# Lecture notes: a nanobody against the reductase MabA

A single aromatic side chain, a phenylalanine in a loop, stands out at this site among prolines, small nonpolar residues and a cluster of positive charges. The target is MabA, a bacterial 3-oxoacyl-[acyl-carrier-protein] reductase, which works in fatty-acid synthesis. The binder is a nanobody. Structures and binding effects alike were computed here, never measured.

Target sequence: MTRRTALVTGANGGIGSAVCDRLRAAGVAVRTMDVAGPADVIVDLSADEIPAEATGDVDICVSVAGVVGTFAPAHSMSAKKWSRDIDVNLTGSFRVIQACLPGMRERRFGRIVAISSMAGQLGSPGKVAYAASKAGLHGMIRTIAIENCSLGITANCVLPGMIATPPVLALPEADQERIRAAVPSGRFGRPDEVADLVAFLARDASGYITAQEIGIDGGLQLNSLYVGPTRTGRADG

Starting nanobody: QVQLQESGGGLVQAGGSLRLSCAVSGITIKYADLYWYRQAPGKQRELVAIINPQGDTDYADSAKGRFTISRDNTKNTVYLQMDNLKPEDTAVYYCNAQLVPFSYWGQGTQVTVSS

The predicted pose of the binder on its target:
């Protein structure tokens, strides 16, 4: 059996590094891509050409790279900040996936997983460009999936909720607790939990799962049942 | 406890310069979007400058070419260099840090530009 090759963008981030670790543990040859080193390919997806040698042999394309963008209410969001989120999160993801497709089509095998966000489905105050960029992935991935499914290629979005990544863990503990209280499961998700789902979708055996938007959010999208008296810390006082 | 402490304000003549500092404690600014706002008497608070974690900057039209925002993550401090100051720059200047989903504000420092 020929060893599969994966390309992981945003490989230095919390989710990206966990994905790399999980795929390596599954025997996959992992090529890393990030805007900064250490990485096998250093590329700014908003500006740089993607080297052809980085993508031609890719069997598993995991698009993790993204920016959360500058917080601003929609009425005051600058065009520059709007465009940055679109250029990195949506256009950049498309460019990488597009570059991987010819080889996948020729070999009649591909696994494409784009990391979206629950913000793309639910919105997020102050993050209009981020939410739009992540929601745009959903239509893009469905289209790629339909166009390529007869060739053994799947394409899916994973939609994380609140994941314990370095920026989240840098918040003061009281603020972290406010976030956990809003999640029905009462905790952050772990990067390795997201990575396990990505690895599952990337398996040869996952060929019937395509065009999906799969939430991994601890129930965040259904918070009305979660905000009962005991969940908000009301039992303390 | 998160605290943002602005300093460097004061009285300056038109055409002069000031450098504002905002020392942050209780969080690291490494992952934060950082902002300077200002509020003149009787006016709404307005955005002046932004710098994101990657160092990308943006400015209000009134500040472009005259003001420069910068960050020093090792000192946990954000700066606003203000050159060629005009009387209409007179305001209380506030620093703000956004570390998703929370917003943290300083108390402000007065800048007064005399003609």
């Amino acid at each position: 059996m020929t060893r599969r090759t994966a390309l992981v963008t945003g490989a230095n981030g919390g989710i990206g590094s966990a994905v790399c670790d999980r795929l390596r543990a599954a025997g996959v040859a992992v090529r890393t891509m990030d805007v900064a080193g250490p990485a096998d390919v250093i590329v700014d997806l908003s500006a740089d050409e993607i080297p052809a040698e980085a993508t031609g042999d890719v069997d598993i394309c995991v698009s993790v790279a993204g920016v959360v963008g500058t917080f601003a209410p929609a009425h005051s969001m600058s065009a520059k900040k709007w465009s940055r989120d679109i250029d990195v999160n949506l256009t950049g993801s498309f460019r990488v996936i597009q570059a991987c497709l010819p080889g996948m089509r020729e070999r009649r095998f591909g696994r494409i997983v784009a990391i979206s966000s629950m913000a793309g489905q639910l919105g997020s105050p102050g993050k209009v460009a981020y939410a739009a960029s992540k929601a745009g992935l959903h239509g893009m991935i469905r289209t790629i999936a339909i166009e390529n499914c007869s060739l053994g290629i799947t394409a899916n979005c994973v939609l994380p909720g609140m994941i314990a990544t370095p920026p989240v863990l840098a918040l003061p503990e009281a603020d972290q607790e406010r976030i956990r209280a809003a999640v029905p499961s009462g905790r952050f998700g772990r990067p390795d939990e997201v990575a396990d789902l990505v690895a599952f979708l990337a398996r040869d055996a996952s060929g019937y799962i395509t065009a999906q938007e799969i939430g991994i959010d601890g129930g965040l999208q259904l918070n009305s049942l979660y905000v009962g008296p005991t969940r908000t810390g009301r039992a303390d006082g | 406890q998160v605290q943002l402490q602005e300093s460097g304000g004061g009285l300056v003549q038109a055409g002069g310069s000031l450098r504002l500092s905002c020392a942050v404690s209780g969080i690291t600014i490494k992952y934060a979007d950082l902002y300077w706002y200002r509020q003149a008497p009787g006016k709404q608070r307005e955005l002046v400058a932004i710098i994101n974690p990657q160092g990308d900057t943006d400015y209000a039209d009134s500040a472009k070419g005259r003001f420069t925002i910068s960050r020093d993550n090792t000192k946990n401090t954000v700066y606003l260099q203000m050159d060629n100051l005009k009387p209409e720059d007179t305001a209380v200047y506030y620093c703000n840090a956004q570390l998703v989903p929370f917003s943290y504000w300083g108390q402000g420092t007065q800048v007064t530009v005399s003609s």

Residues are numbered sequentially along each chain, not by an antibody scheme. The phenylalanine is F71 of the target. In the starting model, the binder's Q98 lay against it and Y35 hydrogen-bonded to its backbone. Each design below changed the current lead, which at first was the starting nanobody.

## CDR1 and CDR3 over the proline-rich surface

The first design carried two CDR1 changes, Y31H and Y35L. It was predicted to bind worse, so the starting nanobody stayed the lead. Y31 had rested on the target's P166, P167 and A170, while Y35 touched T70 and hydrogen-bonded to the backbone of F71. The model gave no trustworthy placement for the new side chains. Leucine cannot make tyrosine's hydrogen bond, which may have contributed.

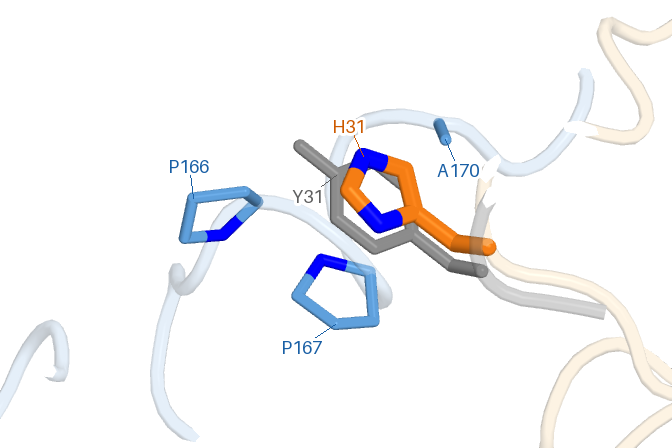
Close-up of Y31H, with the old side chain in gray, the new one in orange and the target's P166, P167 and A170 in blue. Here and below, any dashes link polar atoms that lie close in one sampled model; some don't hold up in repeat predictions, and the text doesn't count them.

The next design combined Y31E in CDR1 with D56E in CDR2. Computed binding went down, and the lead did not change. Y31 again gave up its place on P166, P167 and A170, and D56 had only grazed the target's K81 and R84. The new pose was too uncertain to read. A plausible inference is that a charged glutamate suits the nonpolar surface under position 31 poorly.

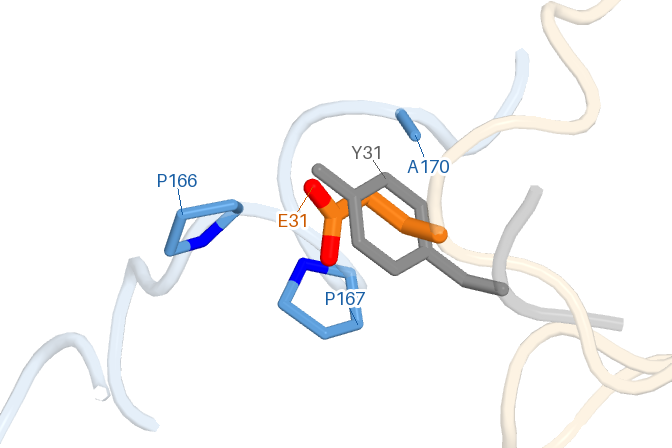
Close-up of Y31E beside the target's P166, P167 and A170.

Then came Y35F in CDR1 with F102H in CDR3, and this pair too was predicted to bind worse than the lead, which was kept. F102 had packed against the target's L171, D175, R178 and I179. Y35F removes only a hydroxyl, the group that had bonded to F71's backbone. Its loss may have mattered, but the two changes were not separated and the new contacts could not be modelled with confidence.

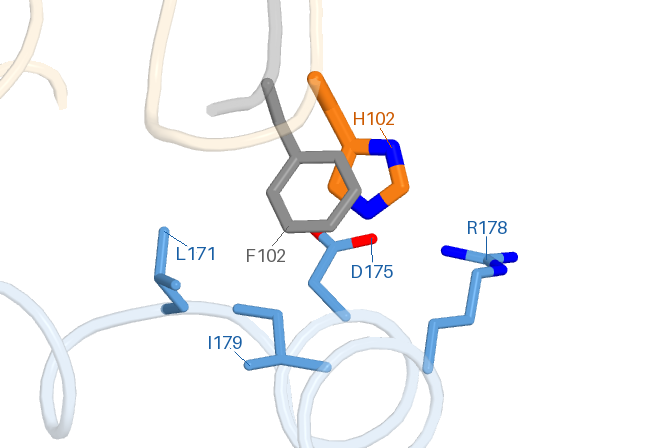
Close-up of F102H beside the target's L171, D175, R178 and I179.

T28F in CDR1 and L99G in CDR3 made up the following design. Its computed binding fell, leaving the starting nanobody in front. T28 had made only a light touch on A170, whereas L99 had packed on A170 and L171. Glycine has no side chain to fill that nonpolar spot, a likely part of the loss, though again no reliable pose showed what replaced it.

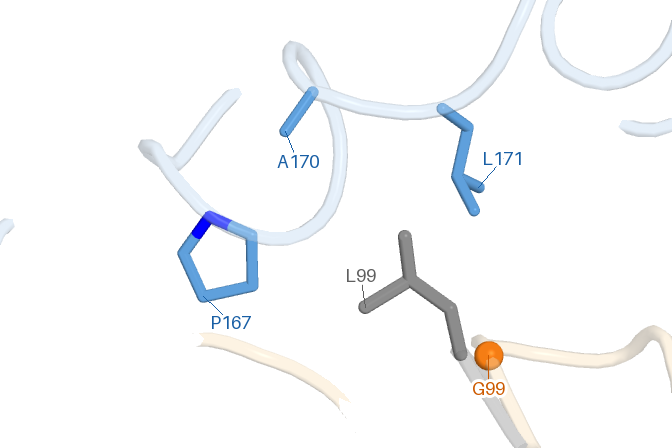
Close-up of L99G beside the target's P167, A170 and L171.

## CDR2 over the basic helix

Two CDR2 changes, N52E and D56F, were made together. The design was predicted to bind better and became the current lead. N52 had barely met T70 and K81; E52 formed salt bridges with K81 and R84 on the target. F56 settled against R84, where D56 had made only slight contact. Opposite charges at position 52 probably helped, but the pair shares the credit. Elsewhere, Q98 gained a hydrogen bond to F71's backbone as Y35 lost its own.

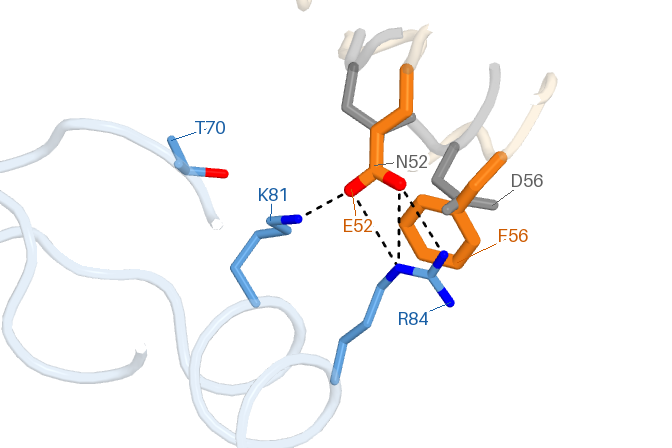
Close-up of N52E and D56F beside the target's T70, K81 and R84.

From that lead, E52D was paired with Q98E in CDR3. Predicted binding was about the same, so the lead was not replaced. The shorter D52 kept its salt bridge to R84 but lost the one to K81. E98 still packed on F71 without the hydrogen bond to its backbone. Y35 regained that bond, and Q54 and T57 picked up hydrogen bonds to R84 and K80. These gains may have offset the losses.

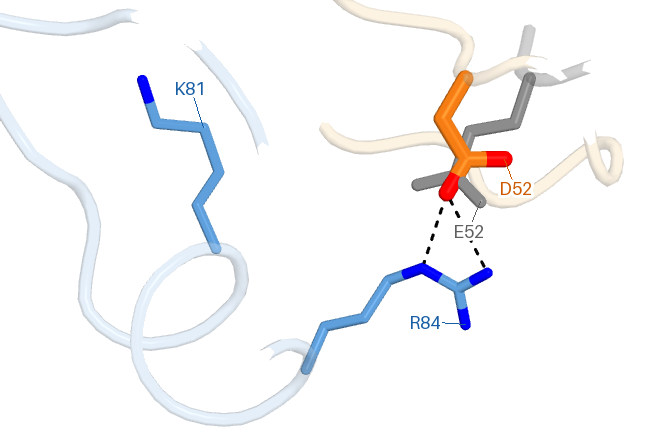
Close-up of E52D beside the target's K81 and R84.

E52D returned with a different partner, D58Q, also in CDR2. This version was predicted to bind worse, and the lead held. D52 once more reached only R84. D58 had formed a salt bridge with K80; Q58 hydrogen-bonded to S78 and lay on K81 instead. Glutamine is uncharged, so losing the attraction to K80 is a reasonable suspect, though not an isolated one.

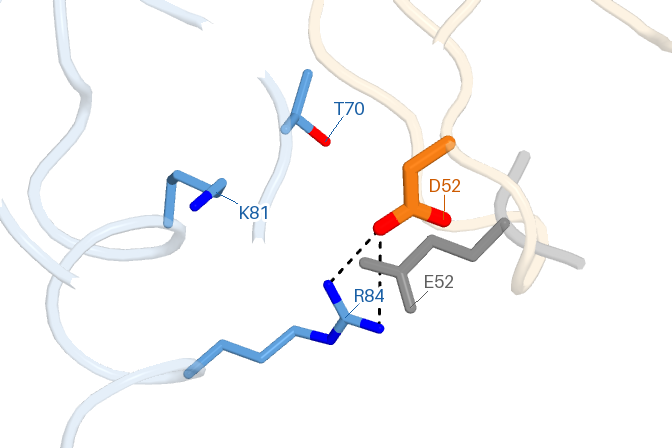
Close-up of E52D beside the target's T70, K81 and R84.

## The tip of CDR3

V100A and F102L both trimmed CDR3. Computed binding was essentially unchanged, and the lead stayed in place. V100 had packed on V68 and K127, which A100 merely brushed. L102 held on to L171 and D175 but let go of R178 and I179. The contacts alone do not explain why these losses carried no predicted cost.

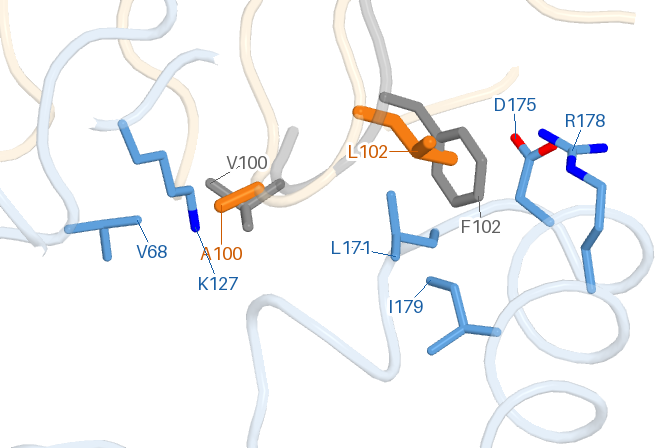
Close-up of V100A and F102L beside the target's V68, K127, L171, D175, R178 and I179.

At neighboring CDR3 positions, V100E was joined by P101I. The design was predicted to bind better and took over as the current lead. E100 moved from V68 and K127 to P167, V168 and L171. I101 gave up P101's packing on I179 and only skimmed F71, while Q98 lost its hydrogen bond to F71's backbone. These contacts do not clearly account for the gain, nor show which change brought it.

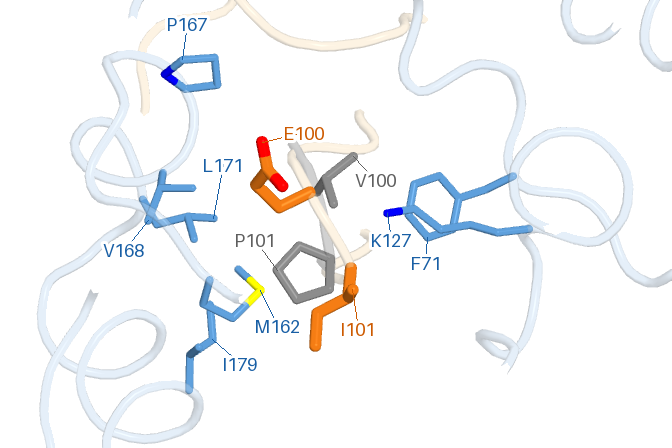
Close-up of V100E and P101I beside the target's F71, K127, M162, P167, V168, L171 and I179.

Y35W in CDR1 and F102N in CDR3 were tried next. Computed binding went down, so the lead was unchanged. W35 made no lasting contact, though Y35 had itself been making only light ones in this lead. N102 kept L171 and hydrogen-bonded to D175, but no longer packed on R178 or I179. Asparagine is smaller and more polar than phenylalanine, which may have weakened this nonpolar contact, despite new packing by I101 on I179 and S103 on F71.

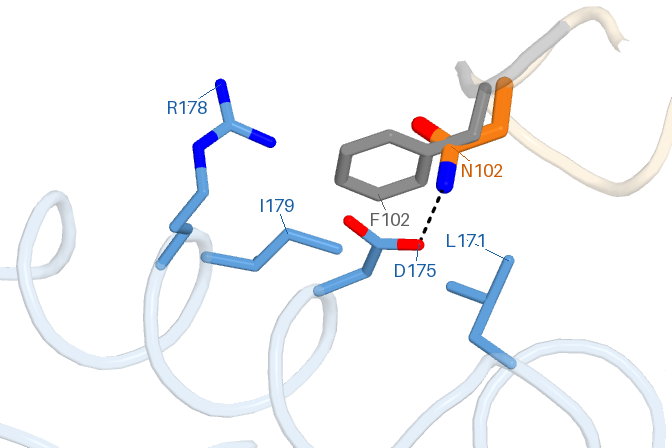
Close-up of F102N beside the target's L171, D175, R178 and I179.

T57A in CDR2 and E100V in CDR3 came together in the following design. It was predicted to bind better and became the current lead, with I101 retained. A57 barely met K80. V100 packed on the same P167, V168 and L171 as E100 had, and I101 now packed on I179. An uncharged valine plausibly suits that nonpolar trio better than glutamate, but T57A cannot be ruled out as a contributor.

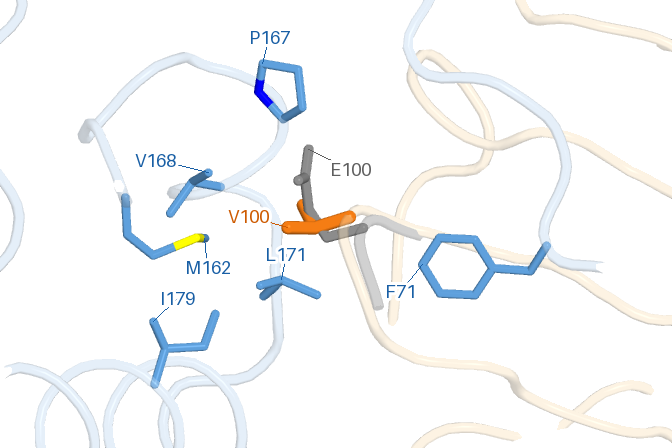
Close-up of E100V beside the target's F71, M162, P167, V168, L171 and I179.

## Across the three loops

I27A in CDR1 was combined with F56E in CDR2. The result was predicted to bind worse, and the lead was kept. A27 still sat on P172, as I27 had, with a smaller side chain. F56 had packed on K80 and R84; E56 made a salt bridge with K80 instead. E52 also lost its packing on R84, and L99 lost A170. The new charge pairing apparently did not make up for the lost packing.

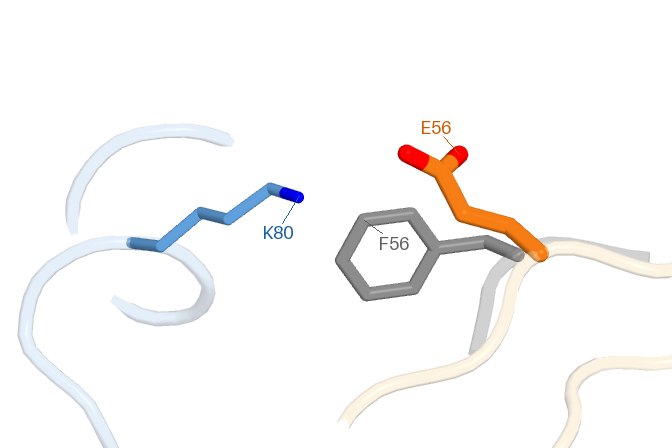
Close-up of F56E beside the target's K80, with the old binder laid onto the new pose.

Two tyrosines followed, T28Y in CDR1 and L99Y in CDR3. This design was predicted to bind far worse, so the lead remained. Y28 packed on A170, and Y99 hydrogen-bonded to P167's backbone while keeping P167 and L171. But I27 lost P172, Y31 lost A170 and E52 lost its packing on R84. The added bulk may have pushed these neighbors out of place.

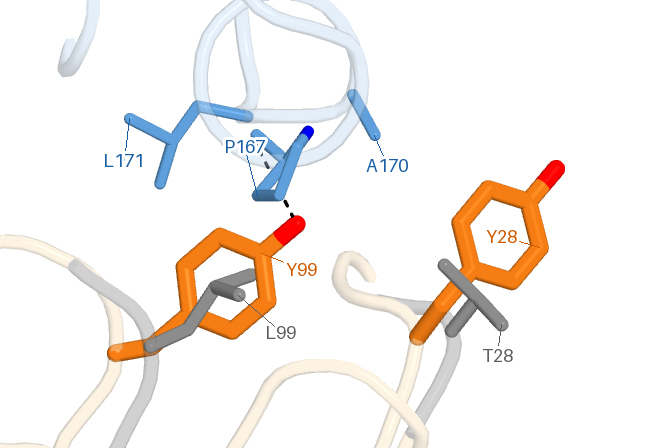
Close-up of T28Y and L99Y beside the target's P167, A170 and L171.

D33N in CDR1 was paired with G55F in CDR2. Predicted binding hardly moved, and the lead was not replaced. N33, like D33, made only light contacts, around G69 and T70, and F55 found no steady partner. E52 lost its salt bridge to K81 and its packing on R84, yet the contacts do not show why this went without a predicted penalty.

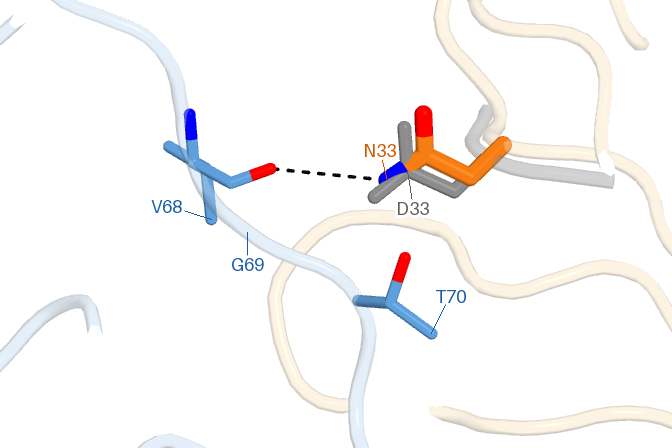
Close-up of D33N beside the target's V68, G69 and T70.

The overall best was therefore the design that introduced T57A and E100V. It differs from the start by N52E, D56F, T57A and P101I, with V100 back to its original valine. It was predicted to bind far better than the starting nanobody, in a pose of moderate confidence.

Final nanobody: QVQLQESGGGLVQAGGSLRLSCAVSGITIKYADLYWYRQAPGKQRELVAIIEPQGFADYADSAKGRFTISRDNTKNTVYLQMDNLKPEDTAVYYCNAQLVIFSYWGQGTQVTVSS

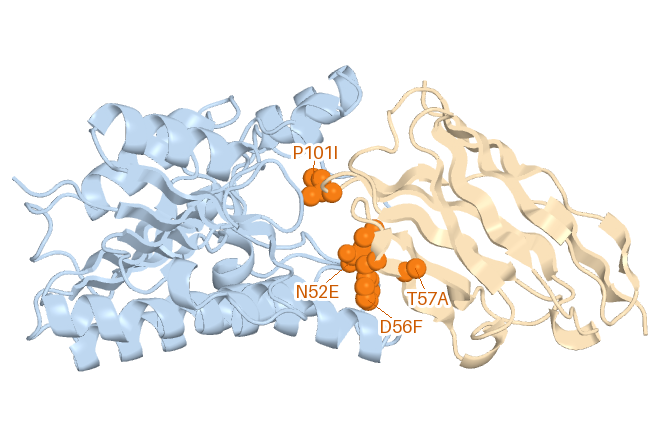
The whole final complex, with the target in pale blue, the binder in pale orange and the side chains that differ from the start as orange spheres.

## What this target wants from a binder

The predictions favor a nonpolar CDR3 against P167, V168, A170, L171 and I179: leucine at 99, valine at 100, isoleucine at 101 and phenylalanine at 102. Position 102 seemed to tolerate leucine, but designs with histidine or asparagine there fared worse. Position 100 was more forgiving.

In CDR2, they favor an acid at 52 facing K81 and R84, an aromatic at 56 and aspartate at 58 near K80. More acid is not automatically better: both designs with glutamate at 56 were predicted to bind worse, and E52 already lies close to the target's D85.

In CDR1, tyrosine is favored at 31, over the prolines, and at 35, beside T70 and F71. Every replacement tried at either position came in a design that was predicted to bind worse. Large aromatics at 28 are best avoided, as is glycine or tyrosine at 99. Since all these changes were made in pairs, each lesson about a single position remains tentative.